# Reading a nanobody interface on a Kribbella protein

An isoleucine on one strand of the target meets all three binding loops (CDRs) of the starting nanobody, as well as its framework. The target is a DUF1269 domain-containing family protein from Kribbella, possibly just one domain of it.

Target: MAEQDAEPVLGPIDLLVVEIPPSGPGPRGFAALLHLAERDLVRILDFEVLSKTTDGEISLITAEAEAMPELTRFAGSSSGLLDADDLREAGAFIAPGCKGVVVIYENEWIVSMEAVLRQEGARLVAAGRIPAADFEAALGQD

Starting nanobody: DVQLVESGGGLVQPGGSLRLSCAASESISNVYIMAWYRQGPGEQRELVAVILRGGGTYYADSVKGRFTISRDNAKNMVYLLMSNLRPEDTAVYYCNRGGYDPWGQGTQVTVSS

The two are predicted to dock like this:
Amino acid sequence: MAEQDAEPVLGPIDLLVVEIPPSGPGPRGFAALLHLAERDLVRILDFEVLSKTTDGEISLITAEAEAMPELTRFAGSSSGLLDADDLREAGAFIAPGCKGVVVIYENEWIVSMEAVLRQEGARLVAAGRIPAADFEAALGQD
Amino acid sequence: DVQLVESGGGLVQPGGSLRLSCAASESISNVYIMAWYRQGPGEQRELVAVILRGGGTYYADSVKGRFTISRDNAKNMVYLLMSNLRPEDTAVYYCNRGGYDPWGQGTQVTVSS
């Protein structure tokens, strides 16, 4: 990450919601995310941990308070982007009794690739998303 | 295809205000991330503000405290209220779904005395 926090966001941004089972997140998944961030392939804009009780109550929690060492490395990446309604919506994906992680990030790899392509005389002329269902319909699959 | 149509740009003096609007051709109620980007003369397109479906917001440091993003899911509209405008805010402003195609034509904002 750059030292100055005024660095512009140039690439596309995306959101992930990850459900964490009661047994915990495991050692490798979020280490993989950290590795992507350390290689400047993504830039994390917001990393939030939430808990959903067996009764369905949703709250923000900290990885340290919940003894999840796999997640504590992201504590500095919580920017408070989610408000109460966003937490409720993200929590709807999470089973009662589980925890969740919401990650909002920039796809820096696209910016880096475009820069190299431009130096070689090529241009990235489009970047987009195709929902899986639309893609399958275009290929003639059910 | 989704179409995004930006409007509300214009010429303003430093310290002035503008309200940009973005009309989407399809429902945005299921779109988690809506954003405004801008591209100044000779510059890369950069993120200005984000609004999540639930109302959470993010602002680039350069506009924090001066710009406000909002969305009206029922009307399929996204707005950017810009106040205390500066010459460096001069750019074409684009509404977008998180930085992916398709892009609209944008709306020009020019801040000049």
């Amino acid at each position: 990450m750059a030292e100055q926090d005024a660095e512009p966001v140039l690439g596309p941004i995306d959101l992930l919601v990850v459900e964490i089972p009661p047994s915990g997140p495991g050692p490798r998944g979020f280490a993989a995310l950290l590795h992507l961030a350390e290689r400047d392939l993504v830039r994390i804009l917001d990393f939030e941990v939430l808990s959903k009780t067996t009764d369905g109550e949703i709250s923000l929690i900290t990885a340290e308070a919940e003894a999840m060492p796999e997640l504590t490395r992201f504590a500095g990446s919580s920017s408070g982007l989610l408000d109460a309604d966003d937490l409720r919506e993200a929590g709807a994906f999470i089973a009662p009794g589980c925890k969740g992680v919401v990650v909002i990030y920039e796809n820096e790899w696209i910016v880096s690739m475009e820069a190299v392509l431009r130096q070689e005389g090529a241009r990235l002329v489009a970047a987009g998303r195709i929902p899986a269902a639309d893609f399958e319909a275009a290929l003639g699959q059910d | 295809d989704v179409q995004l149509v930006e409007s509300g740009g214009g010429l303003v003096q430093p310290g002035g205000s503008l309200r940009l609007s973005c009309a989407a051709s399809e429902s945005i109620s299921n779109v988690y991330i809506m954003a405004w980007y801008r591209q100044g003369p000779g510059e890369q397109r950069e993120l200005v503000a984000v609004i999540l479906r639930g109302g959470g917001t993010y602002y680039a440091d350069s506009v924090k405290g001066r710009f406000t993003i909002s969305r009206d899911n029922a009307k399929n509209m996204v707005y950017l209220l810009m106040s205390n405008l500066r010459p460096e805010d001069t750019a074409v402003y684009y509404c977008n779904r998180g930085g992916y195609d398709p892009w609209g034509q944008g709306t020009q904002v020019t801040v000049s005395s």

All structures and binding effects here are computed, and only experiments could confirm them. Numbering runs sequentially along each chain, without an antibody scheme. Each mutant makes replacements in the best nanobody so far, the working design, and is compared with it.

## CDR2 and its neighbours

What happens on changing tyrosine 32 to valine and glycine 54 to tyrosine? The first, in CDR1, rests against target Phe93; the second, in CDR2, hydrogen-bonds through its backbone to target Asp86.

Prediction: The mutant is a poorer predicted binder. Binder Tyr54 keeps the bond and contacts target Asp85, Asp86 and Glu89, but Val32 only grazes target Leu15. Losing the Phe93 contact and a framework bond to target Val9 may outweigh the gains.

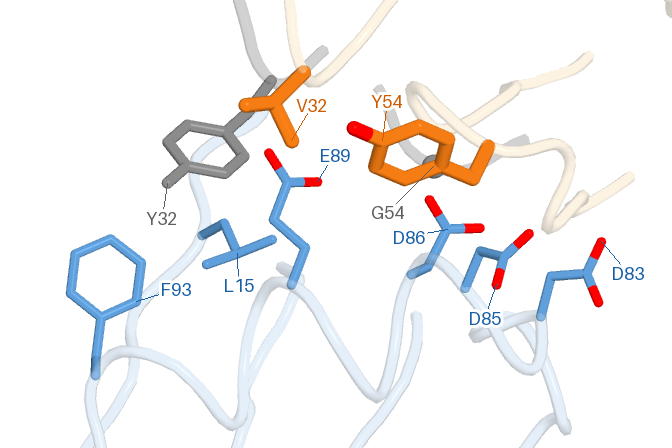
Glycine 54 to tyrosine and tyrosine 32 to valine near target Asp86 and Phe93, with old side chains gray, new ones orange and target residues blue. Here and below, any dashes link polar atoms that lie close in one sampled model; some don't hold up in repeat predictions, and the text doesn't count them.

What about isoleucine 33 to leucine and glycine 56 to isoleucine? Binder Ile33 touches target Ile13 and Asp14, while the Gly56 backbone bonds to target Asp86.

Prediction: Predicted affinity decreases sharply. No reliable binding arrangement emerges, so contacts cannot explain the loss.

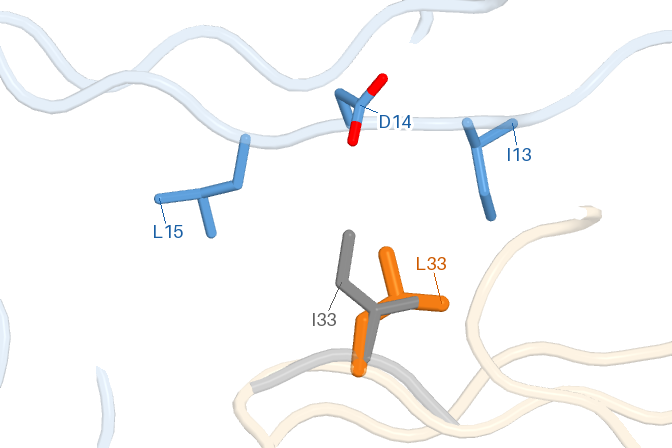
Isoleucine 33 to leucine, overlaid on the earlier pose beside target Ile13 and Asp14.

How do valine 50 to methionine and arginine 53 to histidine fare? These CDR2 residues respectively touch target Ile13 and form a salt bridge with target Glu89.

Prediction: This is a better predicted binder and becomes the working design. Binder Met50 still meets Ile13, and His53 hydrogen-bonds to Glu89. The longer methionine may fit the nonpolar surface better, though neither replacement is tested alone.

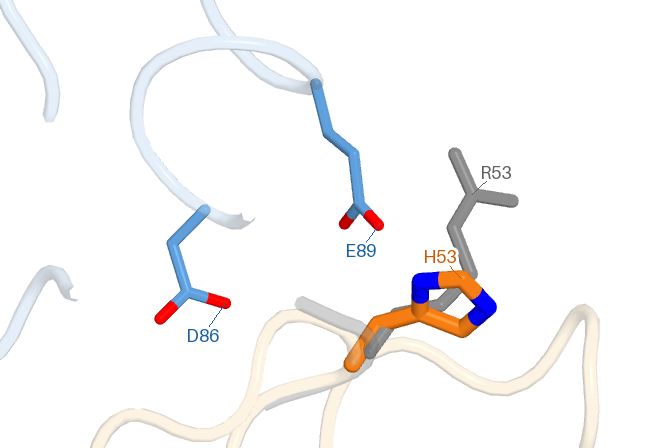
Arginine 53 to histidine beside target Asp86 and Glu89.

What follows from leucine 52 to alanine and aspartate 101 to serine? The leucine contacts target Asp86 and Ile104; the CDR3 aspartate lies against target Ala126 and Ala127.

Prediction: Predicted affinity decreases. Binder Ala52 meets target Leu81 instead, and Ser101 keeps the hydrogen bonds to Ala127 but loses the packing. The smaller side chains probably cover too little surface.

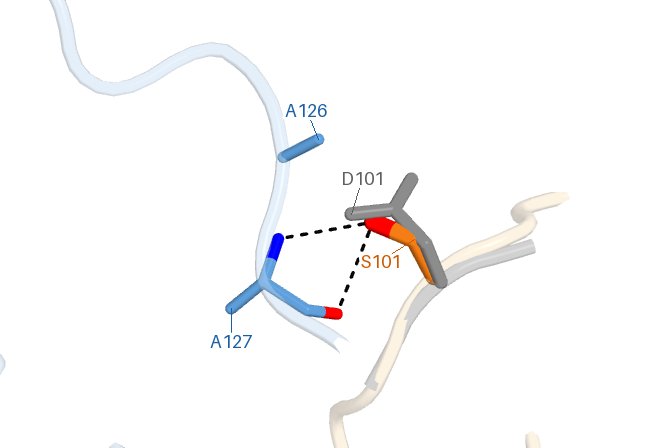
Aspartate 101 to serine beside target Ala126 and Ala127.

## CDR3 and the other loops

Does changing tyrosine 32 to phenylalanine and tyrosine 100 to phenylalanine matter? Binder Tyr32 now touches target Leu15. Binder Tyr100 lies among target Pro12, Asp14 and Ala127 through Arg129, hydrogen-bonding to Asp14 and Asn107.

Prediction: The result is a far poorer predicted binder. Binder Phe32 meets target Phe93, while Phe100 keeps most of its packing but neither hydrogen bond. The missing hydroxyl at 100 is the likelier cause.

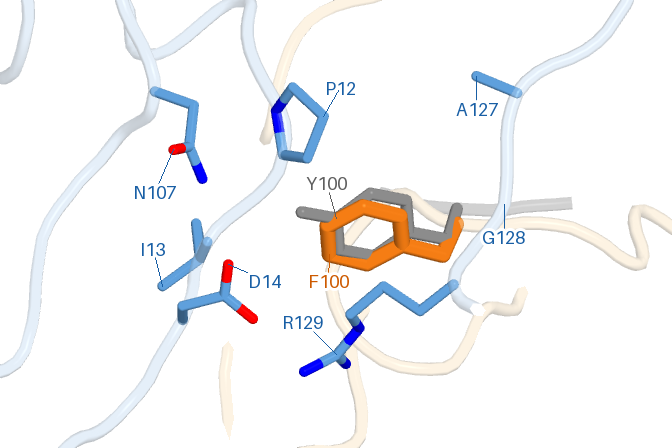
Tyrosine 100 to phenylalanine near target Asp14 and Asn107.

What comes of glycine 55 to arginine and glycine 99 to threonine? The first only brushes target Asp83 and Asp86, the second target Pro12.

Prediction: Predicted affinity decreases greatly, and the nanobody has no convincing placement. Even glycines with little contact may matter, since they allow backbone bends that other residues resist.

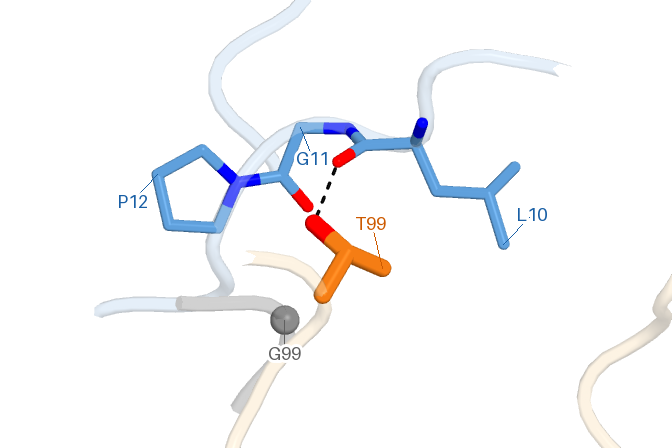
Glycine 99 to threonine near target Leu10, Gly11 and Pro12.

What about tyrosine 32 to leucine, beside target Leu15, with aspartate 101 to proline, beside target Ala126 and Ala127?

Prediction: Predicted affinity is essentially unchanged, and the working design stays. Binder Pro101 keeps the backbone bond to Ala127 and extends its packing to target Leu124 and Val125. Binder Leu32 finds no lasting contact and Tyr100 loses some packing, so gains and losses may cancel.

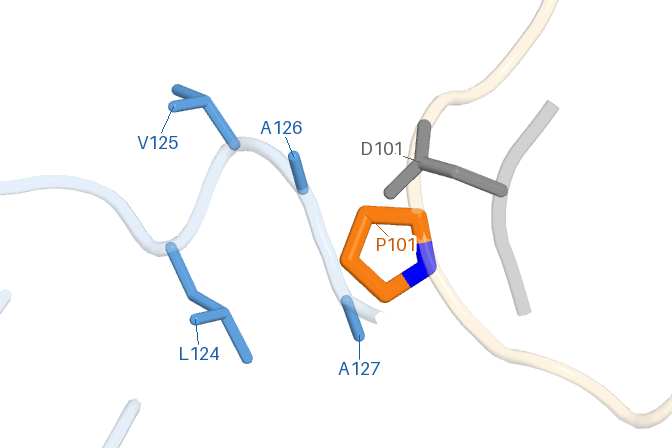
Aspartate 101 to proline along target Leu124 through Ala127.

How does the design respond to glycine 98 to tyrosine and aspartate 101 to leucine? Their backbones pair with those of target Ile13 and Ala127, respectively.

Prediction: It becomes a much poorer predicted binder, with no dependable structure for the complex. A ring at 98 may obstruct the close approach that backbone pairing requires.

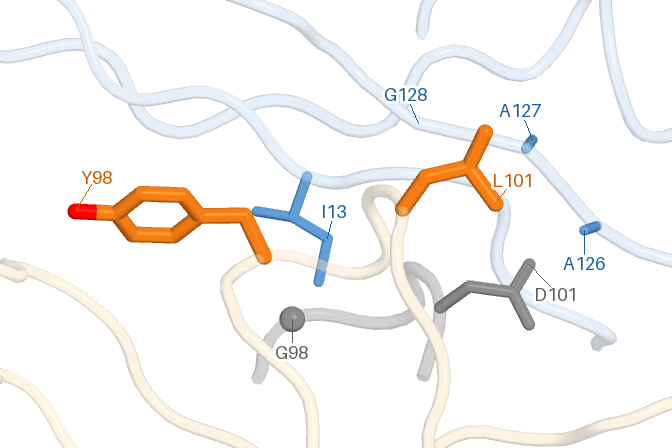
Aspartate 101 to leucine and glycine 98 to tyrosine near target Ala127 and Ile13.

## Around the acidic helix

What happens with glycine 55 to arginine and glycine 56 to tyrosine? Both sit by target Asp86, to which binder Gly56 hydrogen-bonds.

Prediction: Predicted affinity decreases steeply, leaving the binding geometry uncertain. Arginine complements the nearby acids in charge, but this glycine-rich turn probably cannot accommodate so much bulk.

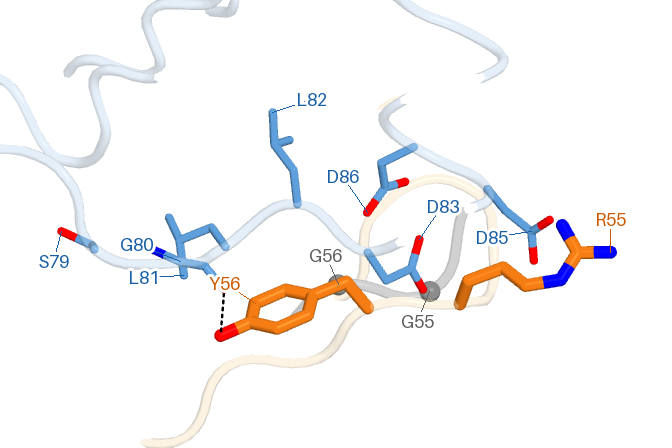
Glycine 56 to tyrosine and glycine 55 to arginine near target Leu81, Asp83 and Asp86.

What do glycine 54 to serine and tyrosine 58 to arginine do? The glycine bonds to target Asp86, and the tyrosine leans on target Leu81.

Prediction: They give a far poorer predicted binder. Binder Ser54 adds a hydrogen bond to target Glu89, and Arg58 bonds to target Ser79 and the Leu45 backbone. These bonds compete with water and may not repay the lost ring packing on Leu81.

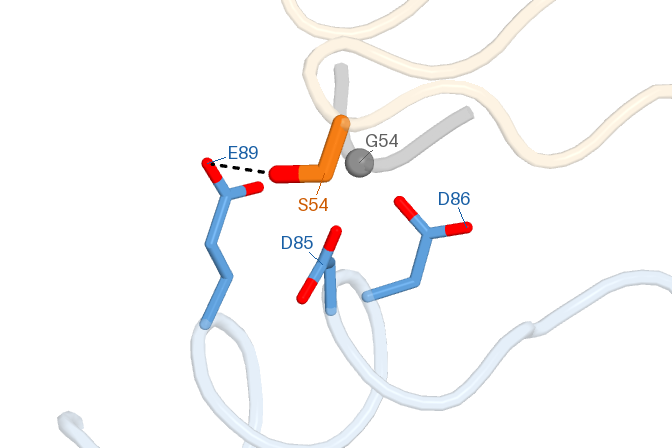
Glycine 54 to serine beside target Asp85, Asp86 and Glu89.

What about histidine 53 to lysine and tyrosine 100 to arginine? The histidine hydrogen-bonds to target Glu89, the tyrosine to target Asp14 and Asn107.

Prediction: Predicted affinity decreases greatly, despite salt bridges to Glu89 and Asp14. Binder Arg100 loses the Asn107 bond and most of the ring's packing, and approaches the positive target Arg129. Repulsion and poorer fit plausibly dominate.

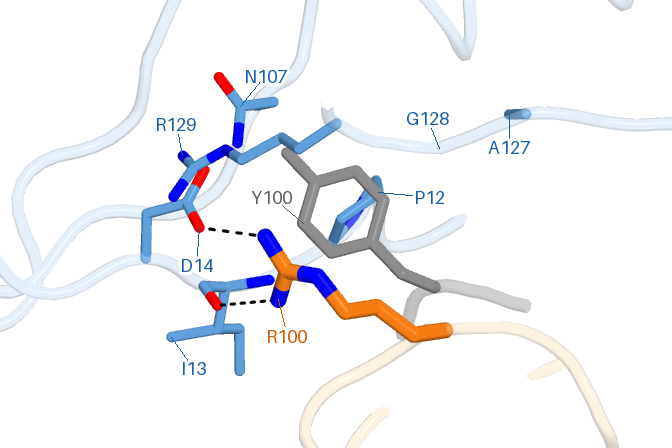
Tyrosine 100 to arginine near target Asp14, Asn107 and Arg129.

What results from glycine 54 to alanine and glycine 98 to proline, whose original backbones bond to target Asp86 and Ile13, respectively?

Prediction: The mutant is a much poorer predicted binder and cannot be placed reliably. Proline restricts the backbone and lacks an amide hydrogen, which could disrupt pairing with Ile13.

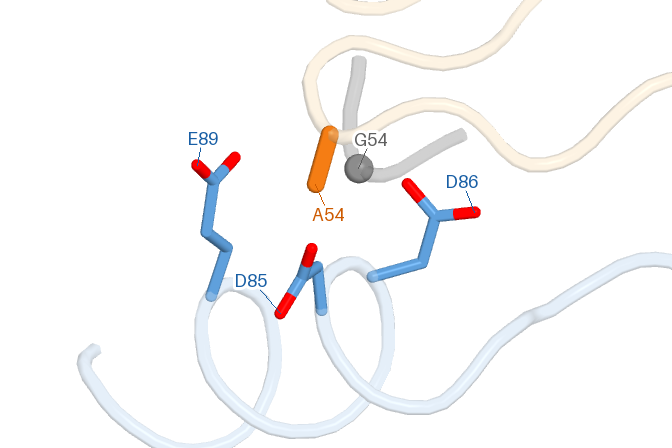
Glycine 54 to alanine beside target Asp85, Asp86 and Glu89.

## Between the strands and the helix

How do methionine 50 to phenylalanine and histidine 53 to arginine fare? The methionine touches target Ile13, the histidine target Glu89.

Prediction: Predicted affinity increases, and both replacements enter the working design. Binder Phe50 spans target Ile13, Leu81 and Ile104, Arg53 restores the salt bridge, and Tyr32 returns to target Phe93. The new ring likely fills this hydrophobic patch more completely.

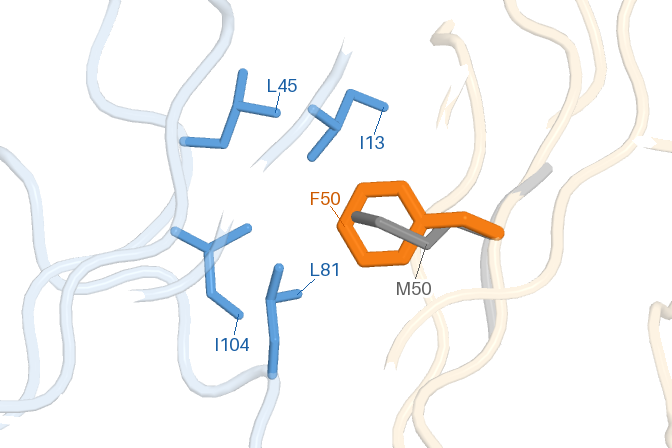
Methionine 50 to phenylalanine among target Ile13, Leu45, Leu81 and Ile104.

What follows from tyrosine 32 to lysine and glycine 54 to asparagine, at the contacts with target Phe93 and Asp86?

Prediction: A large decrease in predicted affinity follows, without a trustworthy arrangement to inspect. Lost aromatic packing or a strained turn could contribute.

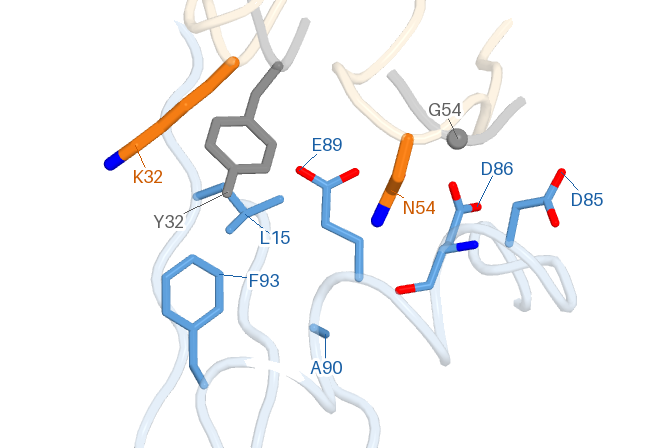
Glycine 54 to asparagine and tyrosine 32 to lysine near target Asp86 and Phe93.

What about leucine 52 to isoleucine and glycine 99 to serine? The leucine meets target Asp86 and Ile104; the glycine skims target Pro12.

Prediction: This is a far poorer predicted binder, with no settled position on the target. Both mutants that replace binder Gly99 end this way, suggesting a need for glycine, although each carries another replacement.

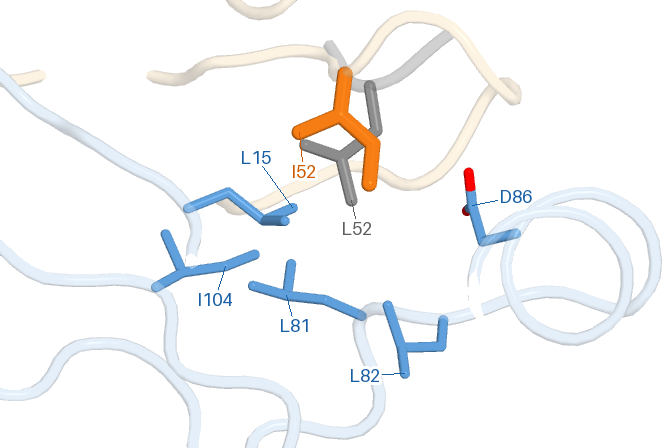
Leucine 52 to isoleucine near target Leu81, Asp86 and Ile104.

What happens with leucine 52 to lysine and arginine 53 to histidine? The leucine sits against target Asp86 and Ile104, and the arginine pairs with target Glu89.

Prediction: Predicted affinity decreases sharply. Binder Lys52 forms a salt bridge with Asp86 but leaves Ile104, and binder Ile33 loses its packing. Histidine at 53, again bonded to Glu89, is tolerated in an earlier working design, so suspicion falls on placing lysine's charge beside the hydrophobic patch.

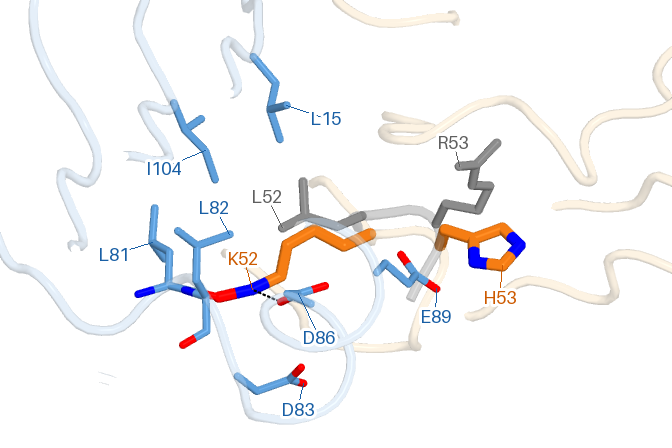
Leucine 52 to lysine and arginine 53 to histidine near target Asp86, Glu89 and Ile104.

What do glycine 54 to alanine and glycine 56 to serine do, where both backbones bond to target Asp86?

Prediction: They make a poorer predicted binder. Both bonds survive, and binder Ser56 adds hydrogen bonds to target Leu81, Asp83 and Asp86. The contacts do not explain the decrease; backbone strain is one possibility.

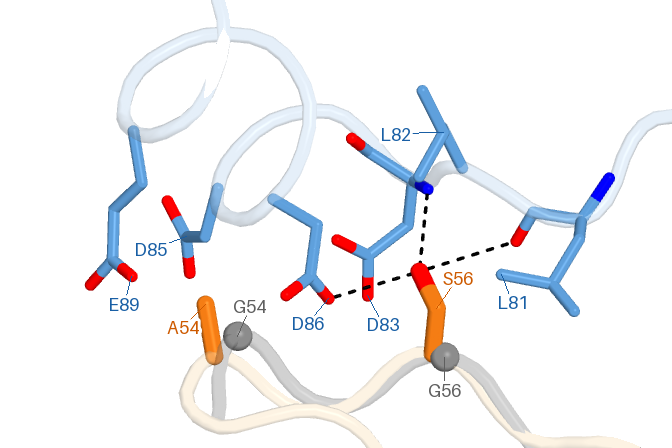
Glycine 56 to serine and glycine 54 to alanine near target Leu81, Asp83 and Asp86.

## The whole interface

The best design overall: DVQLVESGGGLVQPGGSLRLSCAASESISNVYIMAWYRQGPGEQRELVAFILRGGGTYYADSVKGRFTISRDNAKNMVYLLMSNLRPEDTAVYYCNRGGYDPWGQGTQVTVSS

Because binder position 53 returns to arginine, the only net replacement is valine 50 to phenylalanine. It alone makes this a far better predicted binder than the start, although the modelled interface is only moderately certain.

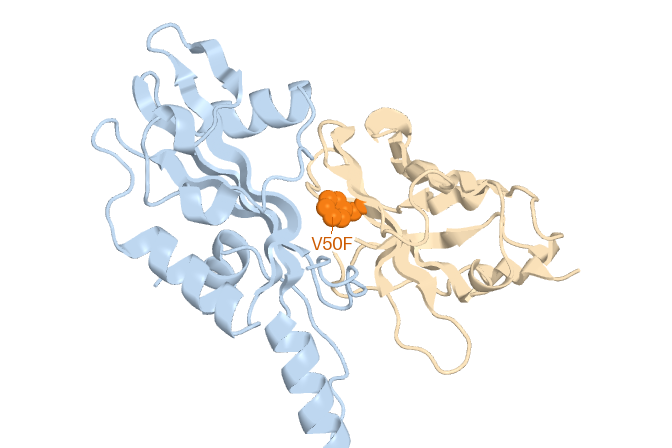
The final complex, with the target pale blue, the binder pale orange and its changed side chain, Phe50, as orange spheres.

The predictions favor a large hydrophobic side chain at binder position 50, with phenylalanine covering target Ile13, Leu81 and Ile104, supported by binder Leu52 and Tyr58. They also favor binder Tyr100, whose ring packs while it hydrogen-bonds to target Asp14 and Asn107, and arginine or histidine at 53 facing target Glu89. Backbone bonds from binder Leu47, Gly98 and Asp101 complete the interface, and positions 32 and 101 show some latitude.

The cautions are less certain because they come from paired replacements. The predictions favor keeping the binder's glycines at 54, 55, 56, 98 and 99, and avoiding positive charges in place of the packing side chains at 52, 58 and 100, even where a new salt bridge or hydrogen bond is available.